Biochemist: Our target is a predicted ester cyclase from Neisseriaceae, possibly just one domain: MTLTPNQQNVVDFYDMVFNQHKAAEAAEQYLADDYIQHNPTLADGKDGFVASVSPILAAVPTLRAEIKRVIAQDDLVVLHVHMKMHEADIGKAIVDIFRVNADGKLSEHWDVIQDIPEQAANGNGMF

The starting binder is this nanobody: QVQLQESGGGLVQAGGSLRLSCAASGNTNIFNFTGWYRQAPGKEREFVAAIIGLGMRFYADSVKGRFTISRDNAKNTVYLQMNSLKPEDTAVYYCASEALEYWGQGTQVTVSS

Predicted starting complex, target first:
């Protein structure tokens, strides 16, 4: 998969947080100082991201995220993600949207999150 | 500065239900993270459930489908509704907040067969 520099930065950030469980280090390396959070369940800013995410990563060391698709337009990068608490978990389907600034730092974030149901009206899966 | 107080524990028969509460006081905002943990005698404390912000919820496999975590911001309180209780759920249940910096004193849940 060939990624632009912006796409690579977002993918590397995401992997560092959700697969390596290094949220504080990832925030310091990849988030802009003026990072803006739009997920109403997370606190704003770089420190808010770390405070919201680090406890769950500590509590669930087997949590992993698989990036299914990476899409970009202008300064936005979109990740389509399957997040699981462990190997057998059916998990969550997530779309994350990041803005990347001129310095290559992630400066803004939106998402939508859907619990994956055990039963579905079609047989196609969510990915 | 911040205090978390659990309540709602007790003795219940297998198959029964209990609702635990975690009330926060002091200069605290529980919007970031609140989690429930439990510790049975002779075992390490284990994760049960967490709520992040206004509604992203996580559950341990052993309780998924039986336990529900929820939040009432007006009361600054997080709840753990425990249904279909099993003897294996017997433990002291603790709530924790703010990067696991703040913990309650715990509430005993005992499930008899």
């Amino acid at each position: 998969m060939t990624l632009t520099p912006n796409q690579q930065n977002v993918v590397d950030f995401y992997d560092m947080v959700f697969n390596q469980h290094k949220a504080a280090e990832a925030a310091e390396q990849y988030l802009a100082d003026d990072y803006i959070q739009h997920n109403p369940t997370l606190a704003d800013g770089k420190d808010g991201f770390v405070a919201s995410v680090s406890p769950i990563l500590a509590a669930v060391p087997t949590l992993r995220a698989e990036i299914k698709r990476v899409i970009a337009q202008d300064d936005l990068v979109v990740l389509h993600v399957h997040m699981k608490m462990h190997e057998a978990d059916i998990g969550k389907a997530i779309v994350d949207i990041f803005r990347v600034n001129a310095d290559g730092k992630l400066s803004e974030h939106w998402d939508v999150i859907q619990d994956i149901p055990e039963q579905a009206a079609n047989g196609n899966g969510m990915f | 500065q911040v205090q978390l107080q659990e309540s709602g524990g007790g003795l219940v028969q297998a198959g029964g239900s209990l609702r635990l509460s975690c009330a926060a006081s002091g200069n605290t905002n529980i919007f970031n993270f609140t989690g429930w943990y439990r510790q049975a005698p002779g075992k390490e404390r284990e994760f049960v459930a967490a709520i992040i912000g206004l509604g992203m919820r996580f559950y341990a496999d052993s309780v998924k489908g039986r336990f529900t975590i929820s939040r009432d911001n007006a009361k600054n309180t997080v709840y753990l509704q425990m249904n279909s209780l099993k003897p294996e759920d017997t433990a002291v249940y603790y709530c924790a907040s703010e990067a696991l910096e703040y913990w309650g004193q715990g509430t005993q849940v005992t499930v008899s067969s």

With each chain numbered sequentially, how does it sit?

Structural biologist: Its F33, Y37, F47, I52 and L100 gather around the target's P55, I56, A59 and V60. In CDR2, F58 lies against target I56, M85 and K92, while G53 and R57 make backbone hydrogen bonds to target T41 and K92. Framework D61 hydrogen-bonds to target H86, and framework K64 forms a salt bridge with target D89. Every structure and outcome here is computed, not measured.

Biochemist: Each trial alters the best design so far, the template. The first pairs Y59I in CDR2 with A99N in CDR3. Y59 grazes target M85, and A99 grazes target A51 and P55. Gain or loss?

Structural biologist: A predicted gain, making this the template. I59 still brushes M85, while N99 also reaches target V50 and S54. A longer, polar side chain may suit that helix, but either change could be responsible.

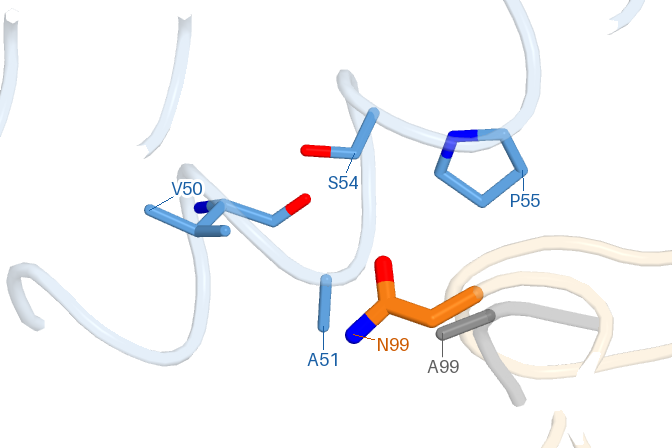
A99N beside target V50, A51, S54 and P55, with the old side chain gray, the new orange and target residues blue. Each close-up shows one of several predicted models, with close polar atoms joined by dashes; the description keeps to bonds found in a majority of the models.

Biochemist: L100 in CDR3 now just reaches target A58. Would L100H loosen the grip?

Structural biologist: No, the predicted grip stays about the same, so the template stands. Histidine brushes target P55 instead, exchanging one light contact for another.

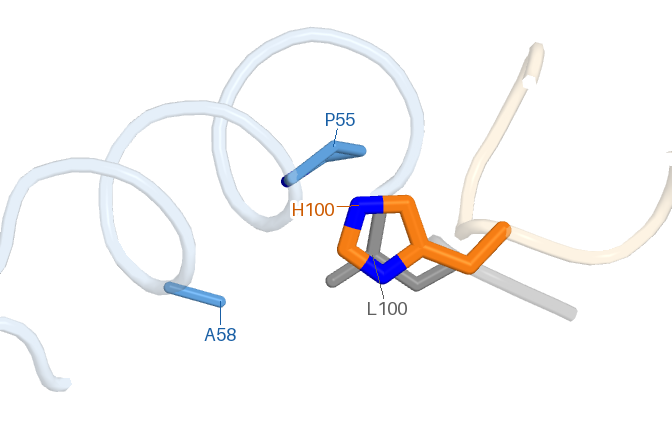
L100H with target P55 and A58.

Biochemist: F33 in CDR1 rests on target P55 and I56. Is the binder worse after F33G?

Structural biologist: Yes, it is predicted to bind far worse, with no reliable pose. Glycine removes the ring, presumably leaving that hydrophobic patch uncovered.

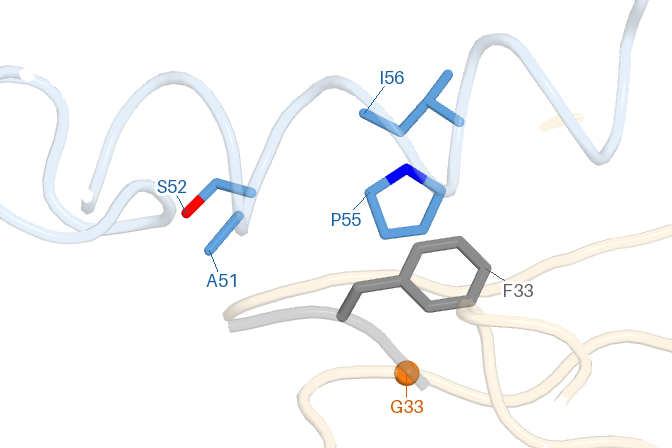
F33G with target A51, S52, P55 and I56.

Biochemist: Next come I52L and E98G. I52 in CDR2 contacts target I56, and E98 in CDR3 has no stable contact. Up, down or flat?

Structural biologist: Predicted binding goes up, and both are kept. L52 touches target S52 as well as I56, while G98 touches nothing consistently. Binder F33 and L100 gain target A59 and A58 respectively, though M56 eases off target I113. Leucine's branching may fit better, or glycine may let CDR3 settle.

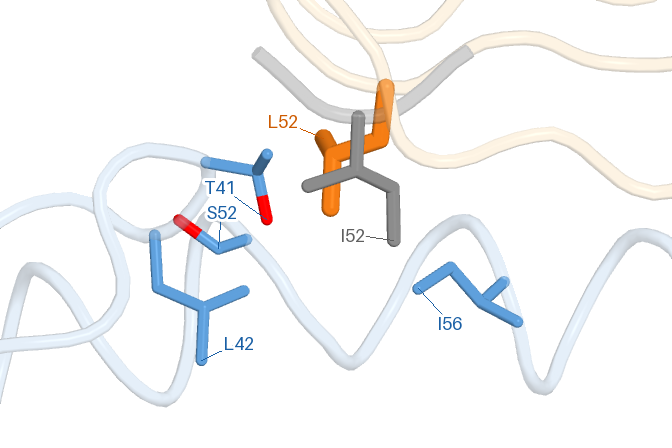
I52L with target T41, L42, S52 and I56.

Biochemist: M56 in CDR2 lightly touches target N39, T41, I56 and I113. Which way would binding move with M56S?

Structural biologist: Downward, by the prediction. Serine only grazes T41 and I113, and binder F33 and L100 lose their new contacts, with L100 shifting to target P55. Methionine's nonpolar reach probably helps even when its contacts are light.

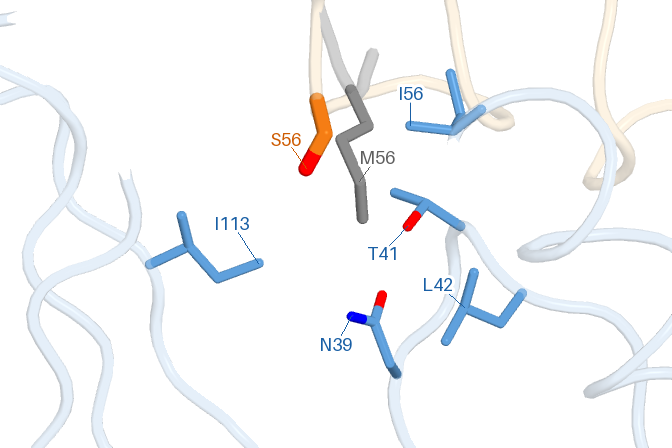
M56S with target N39, T41, L42, I56 and I113.

Biochemist: The template's L100 sits against target A58. Would L100T be a gain or a loss?

Structural biologist: A predicted loss. Threonine finds no lasting contact, probably being too short. Binder F33 also leaves target A59, though M56 regains target I113.

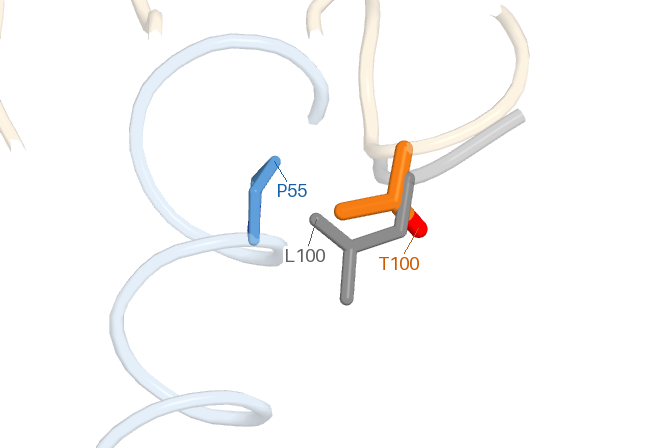
L100T near target P55, with the old binder laid onto the new pose.

Biochemist: F58 lies against target I56, M85 and K92. Would an F58L variant lose grip?

Structural biologist: Yes, the predicted grip loosens greatly, and the pose becomes uncertain. Leucine is hydrophobic too, so the ring's size and flat shape probably matter.

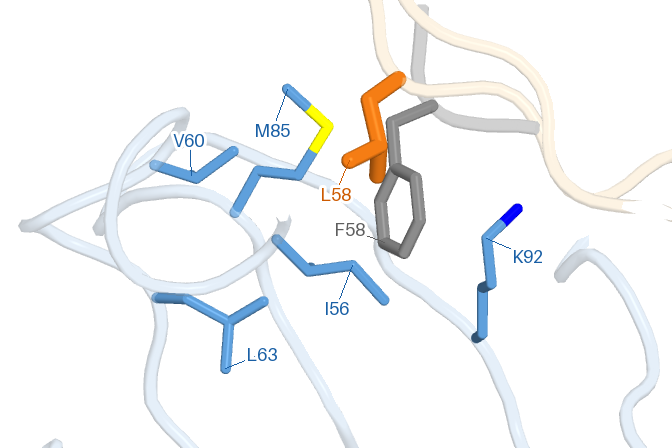
F58L with target I56, V60, L63, M85 and K92.

Biochemist: Now L52T with F58W. L52 meets target S52 and I56, and F58 has the same partners as before. Is this a worse binder than the template?

Structural biologist: Yes, far worse in the prediction, with no dependable placement. Threonine offers less nonpolar surface and tryptophan may be too bulky, but their effects cannot be separated.

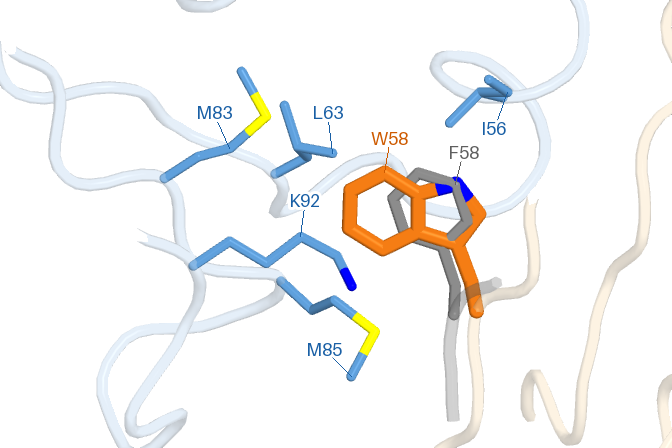
F58W with target I56, L63, M83, M85 and K92.

Biochemist: L100H comes again, on a template that now carries L52 and G98 and has L100 against target A58. Up, down or flat?

Structural biologist: Up, as modelled, and this becomes the template. H100 settles on target P55, and binder M56 regains target I113, although L52 leaves target I56. Rings often pack well against proline. Since this change was neutral earlier, its value seems to depend on the surrounding binder residues.

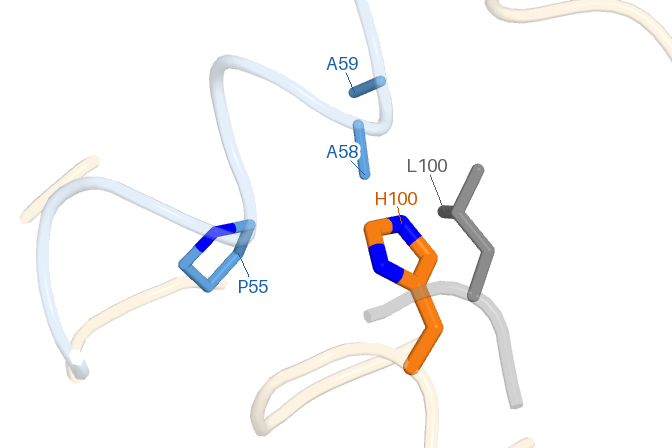
L100H with target P55, A58 and A59.

Biochemist: N99 and H100 both rest on target P55. Suppose the template acquires N99A and H100L: where does binding go?

Structural biologist: Steeply downward, the prediction says. Alanine only skims P55, leucine returns to target A58, and binder F47 loses target V60. The drop is larger than the previous trial's gain, which suggests N99 contributes too.

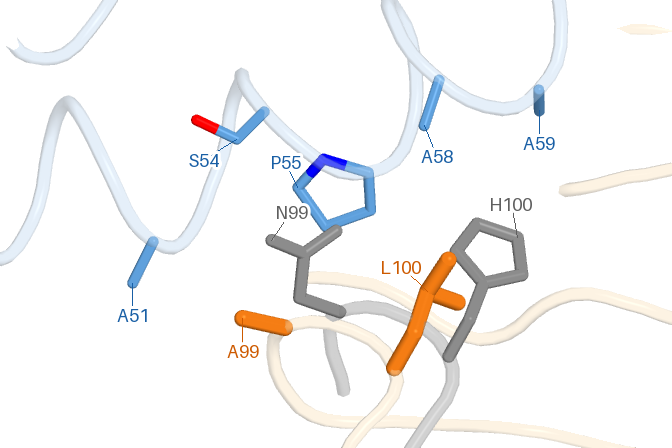
H100L and N99A with target A51, S54, P55, A58 and A59.

Biochemist: L52 now meets target L42 and S52, while F58 meets target I56, L63, M85 and K92. Gain or loss for L52P with F58W?

Structural biologist: A large predicted loss, without a trustworthy pose. Proline could distort CDR2 and tryptophan could crowd its neighbours. Again, the blame cannot be divided.

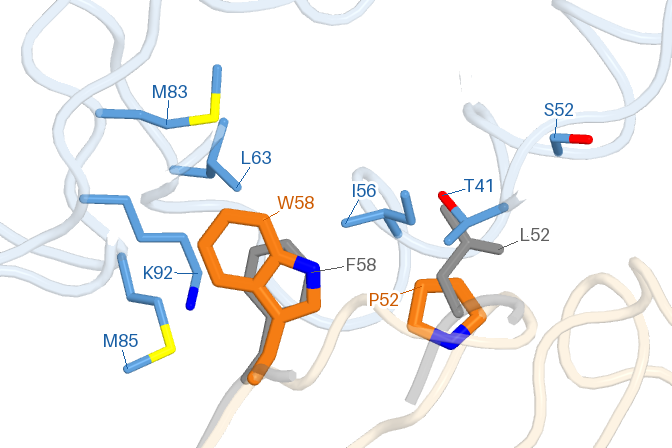
F58W and L52P with target T41, S52, I56, L63, M83, M85 and K92.

Biochemist: With F58 in that same site and H100 on target P55, would F58K plus H100I loosen the grip?

Structural biologist: Yes, the modelled grip is far looser, and the nanobody shifts. K58 hydrogen-bonds to the backbone of target A59, while I100 has no steady partner. Binder N29 and N32 find target A43 and S52 respectively, but F33 loses target I56, and F47 loses target A59 and V60. The new contacts apparently cannot replace that hydrophobic packing.

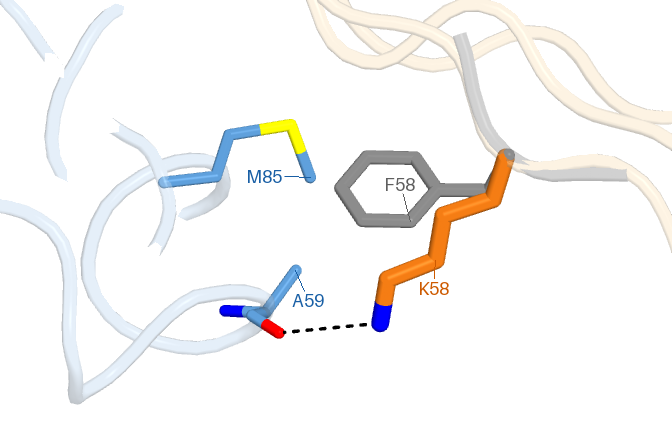
F58K with target A59 and M85, the old binder laid onto the new pose.

Biochemist: L52Y alone replaces the leucine touching target L42 and S52. Does the binder get worse?

Structural biologist: Yes, predicted binding is much worse. Tyrosine keeps both partners and adds target I56, so the contacts don't explain it. Its bulk or its hydroxyl may be awkward here.

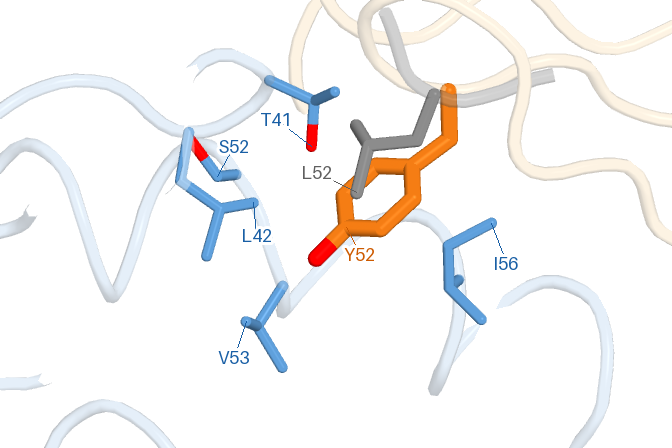
L52Y with target T41, L42, S52, V53 and I56.

Biochemist: Next are N29D and G53F. N29 in CDR1 has no regular partner, and G53 in CDR2 only grazes target T41. Up, down or flat?

Structural biologist: Up in the prediction, so both enter the template. F53 packs against T41, and binder L52 moves from target L42 back to I56. D29 makes no steady contact. The ring covering that loop is the plausible explanation, though no trial isolates it.

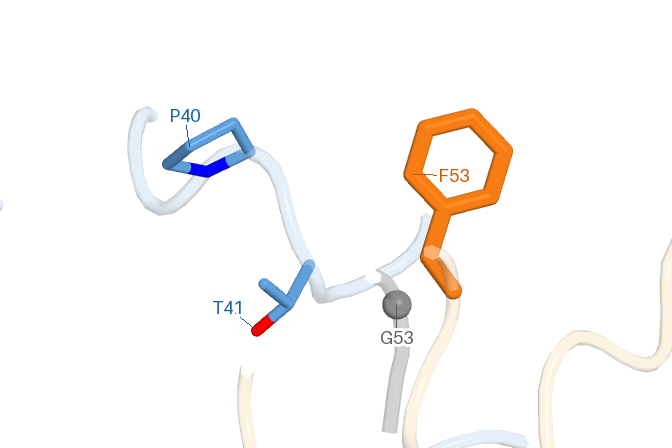
G53F with target P40 and T41.

Biochemist: A50 in CDR2 just brushes target I56. If the template took A50V, which way would binding move?

Structural biologist: Sharply downward in the prediction, with no settled pose. There may be no room for valine's extra methyl groups, so a light contact need not mean spare space.

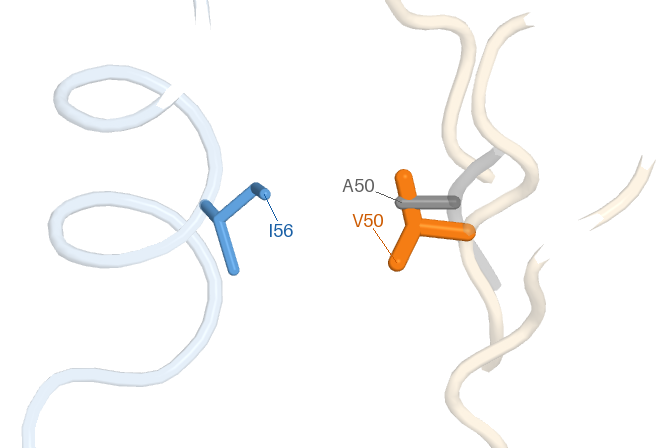
A50V with target I56.

Biochemist: F33 covers target P55 and I56, and F53 covers target T41. Would F33L with F53R be a gain or a loss?

Structural biologist: A heavy predicted loss, and the binder cannot be placed reliably. Both rings go at once. The earlier F33G result makes position 33 a suspect, but arginine's charge could also hurt.

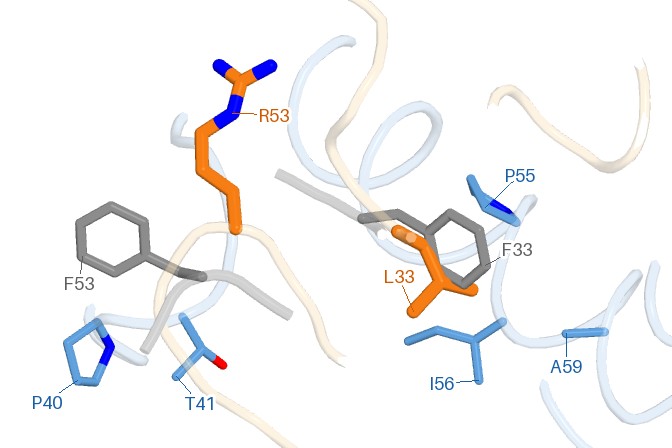
F33L and F53R with target P40, T41, P55, I56 and A59.

Biochemist: I59 grazes target M85, and N99 lies against target S54 and P55. Would I59Y with N99A loosen the grip?

Structural biologist: Yes, the predicted grip is far weaker and the pose unresolved. This undoes the first trial, so the later design seems to rely on that pair, perhaps on asparagine's reach to the helix.

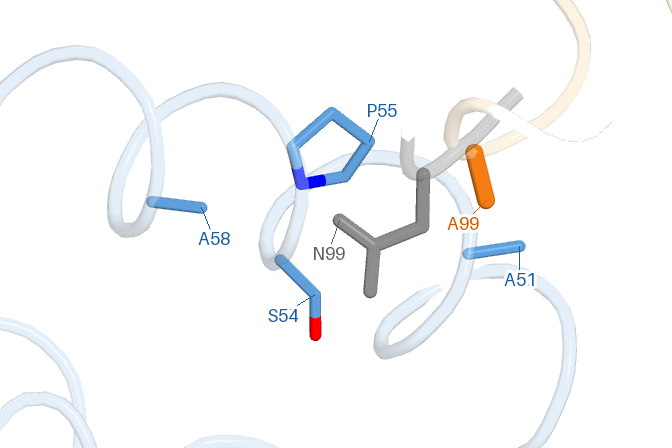
N99A with target A51, S54, P55 and A58.

Biochemist: L52 touches target I56, and the backbone of R57 hydrogen-bonds to target K92. Is the binder worse with L52D and R57T?

Structural biologist: Yes, far worse as computed, with no convincing pose. A charge beside I56 is probably costly. Threonine could in principle keep a backbone bond, but its own effect is unknown.

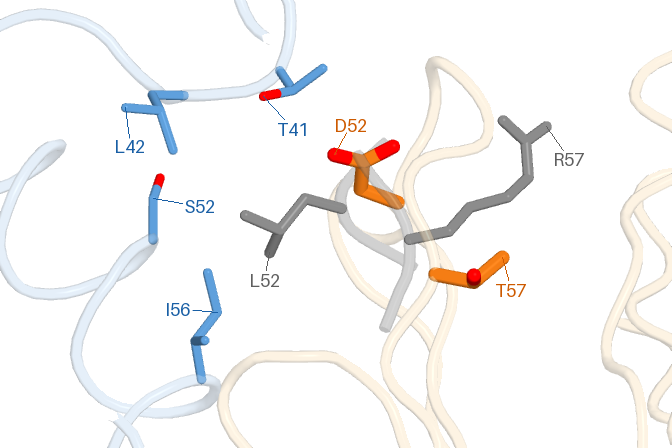
L52D and R57T with target T41, L42, S52 and I56.

Biochemist: G55 in CDR2 skims target T41, and F58 contacts target I56, M85 and K92. Up, down or flat for G55D with F58M?

Structural biologist: Far down in the prediction, with the placement again uncertain. Methionine lacks the ring, and aspartate may strain a turn suited to glycine. Either could be enough.

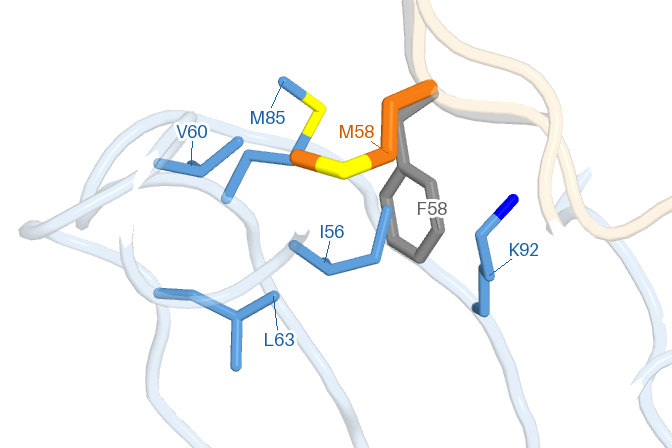
F58M with target I56, V60, L63, M85 and K92, the variant laid onto the earlier design's pose.

Biochemist: Which design comes out best overall?

Structural biologist: The template carrying N29D, I52L, G53F, Y59I, E98G, A99N and L100H. It is predicted to bind far better than the start, with a confidently modelled interface. Its sequence is: QVQLQESGGGLVQAGGSLRLSCAASGNTDIFNFTGWYRQAPGKEREFVAAILFLGMRFIADSVKGRFTISRDNAKNTVYLQMNSLKPEDTAVYYCASGNHEYWGQGTQVTVSS

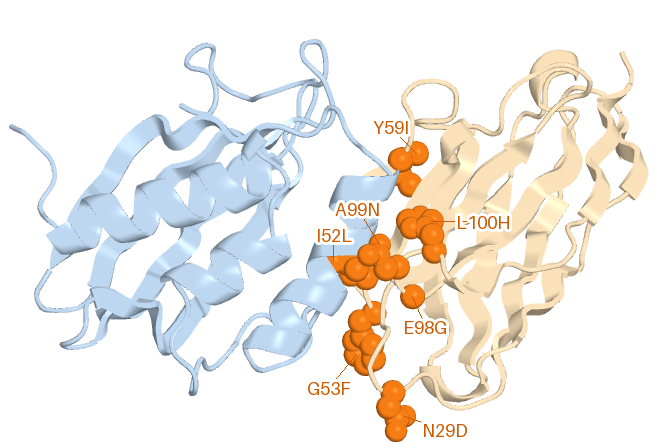
The whole final complex, with the target pale blue, the binder pale orange and side chains that differ from the start as orange spheres.

Biochemist: So what does this target want from a binder?

Structural biologist: The predictions favor hydrophobic cover from target P55 to V60 and across to M85, supplied by binder F33, F47 and F58. Single changes support the phenylalanines at 33 and 58, while F47 is never varied. They also favor a small residue at binder position 50, a medium aliphatic one such as leucine at 52, and methionine's reach at 56 toward target T41 and I113.

Around the edges, they favor binder H100 on target P55 once the neighbouring residues suit it. N99 along the same helix and F53 over target T41 look helpful, though each arrives with another change. The final model also has hydrogen bonds from binder N32, R57 and D61 to target T41, K92 and H86 respectively, plus the salt bridge from binder K64 to target D89, none tested separately.

The predictions argue against removing the central rings, enlarging binder positions 50 or 52, and shortening 56 or 100. Every design with a charge at 52 or 58 also fares badly, though always alongside another change. As L52Y shows, touching more of the target does not guarantee better predicted binding.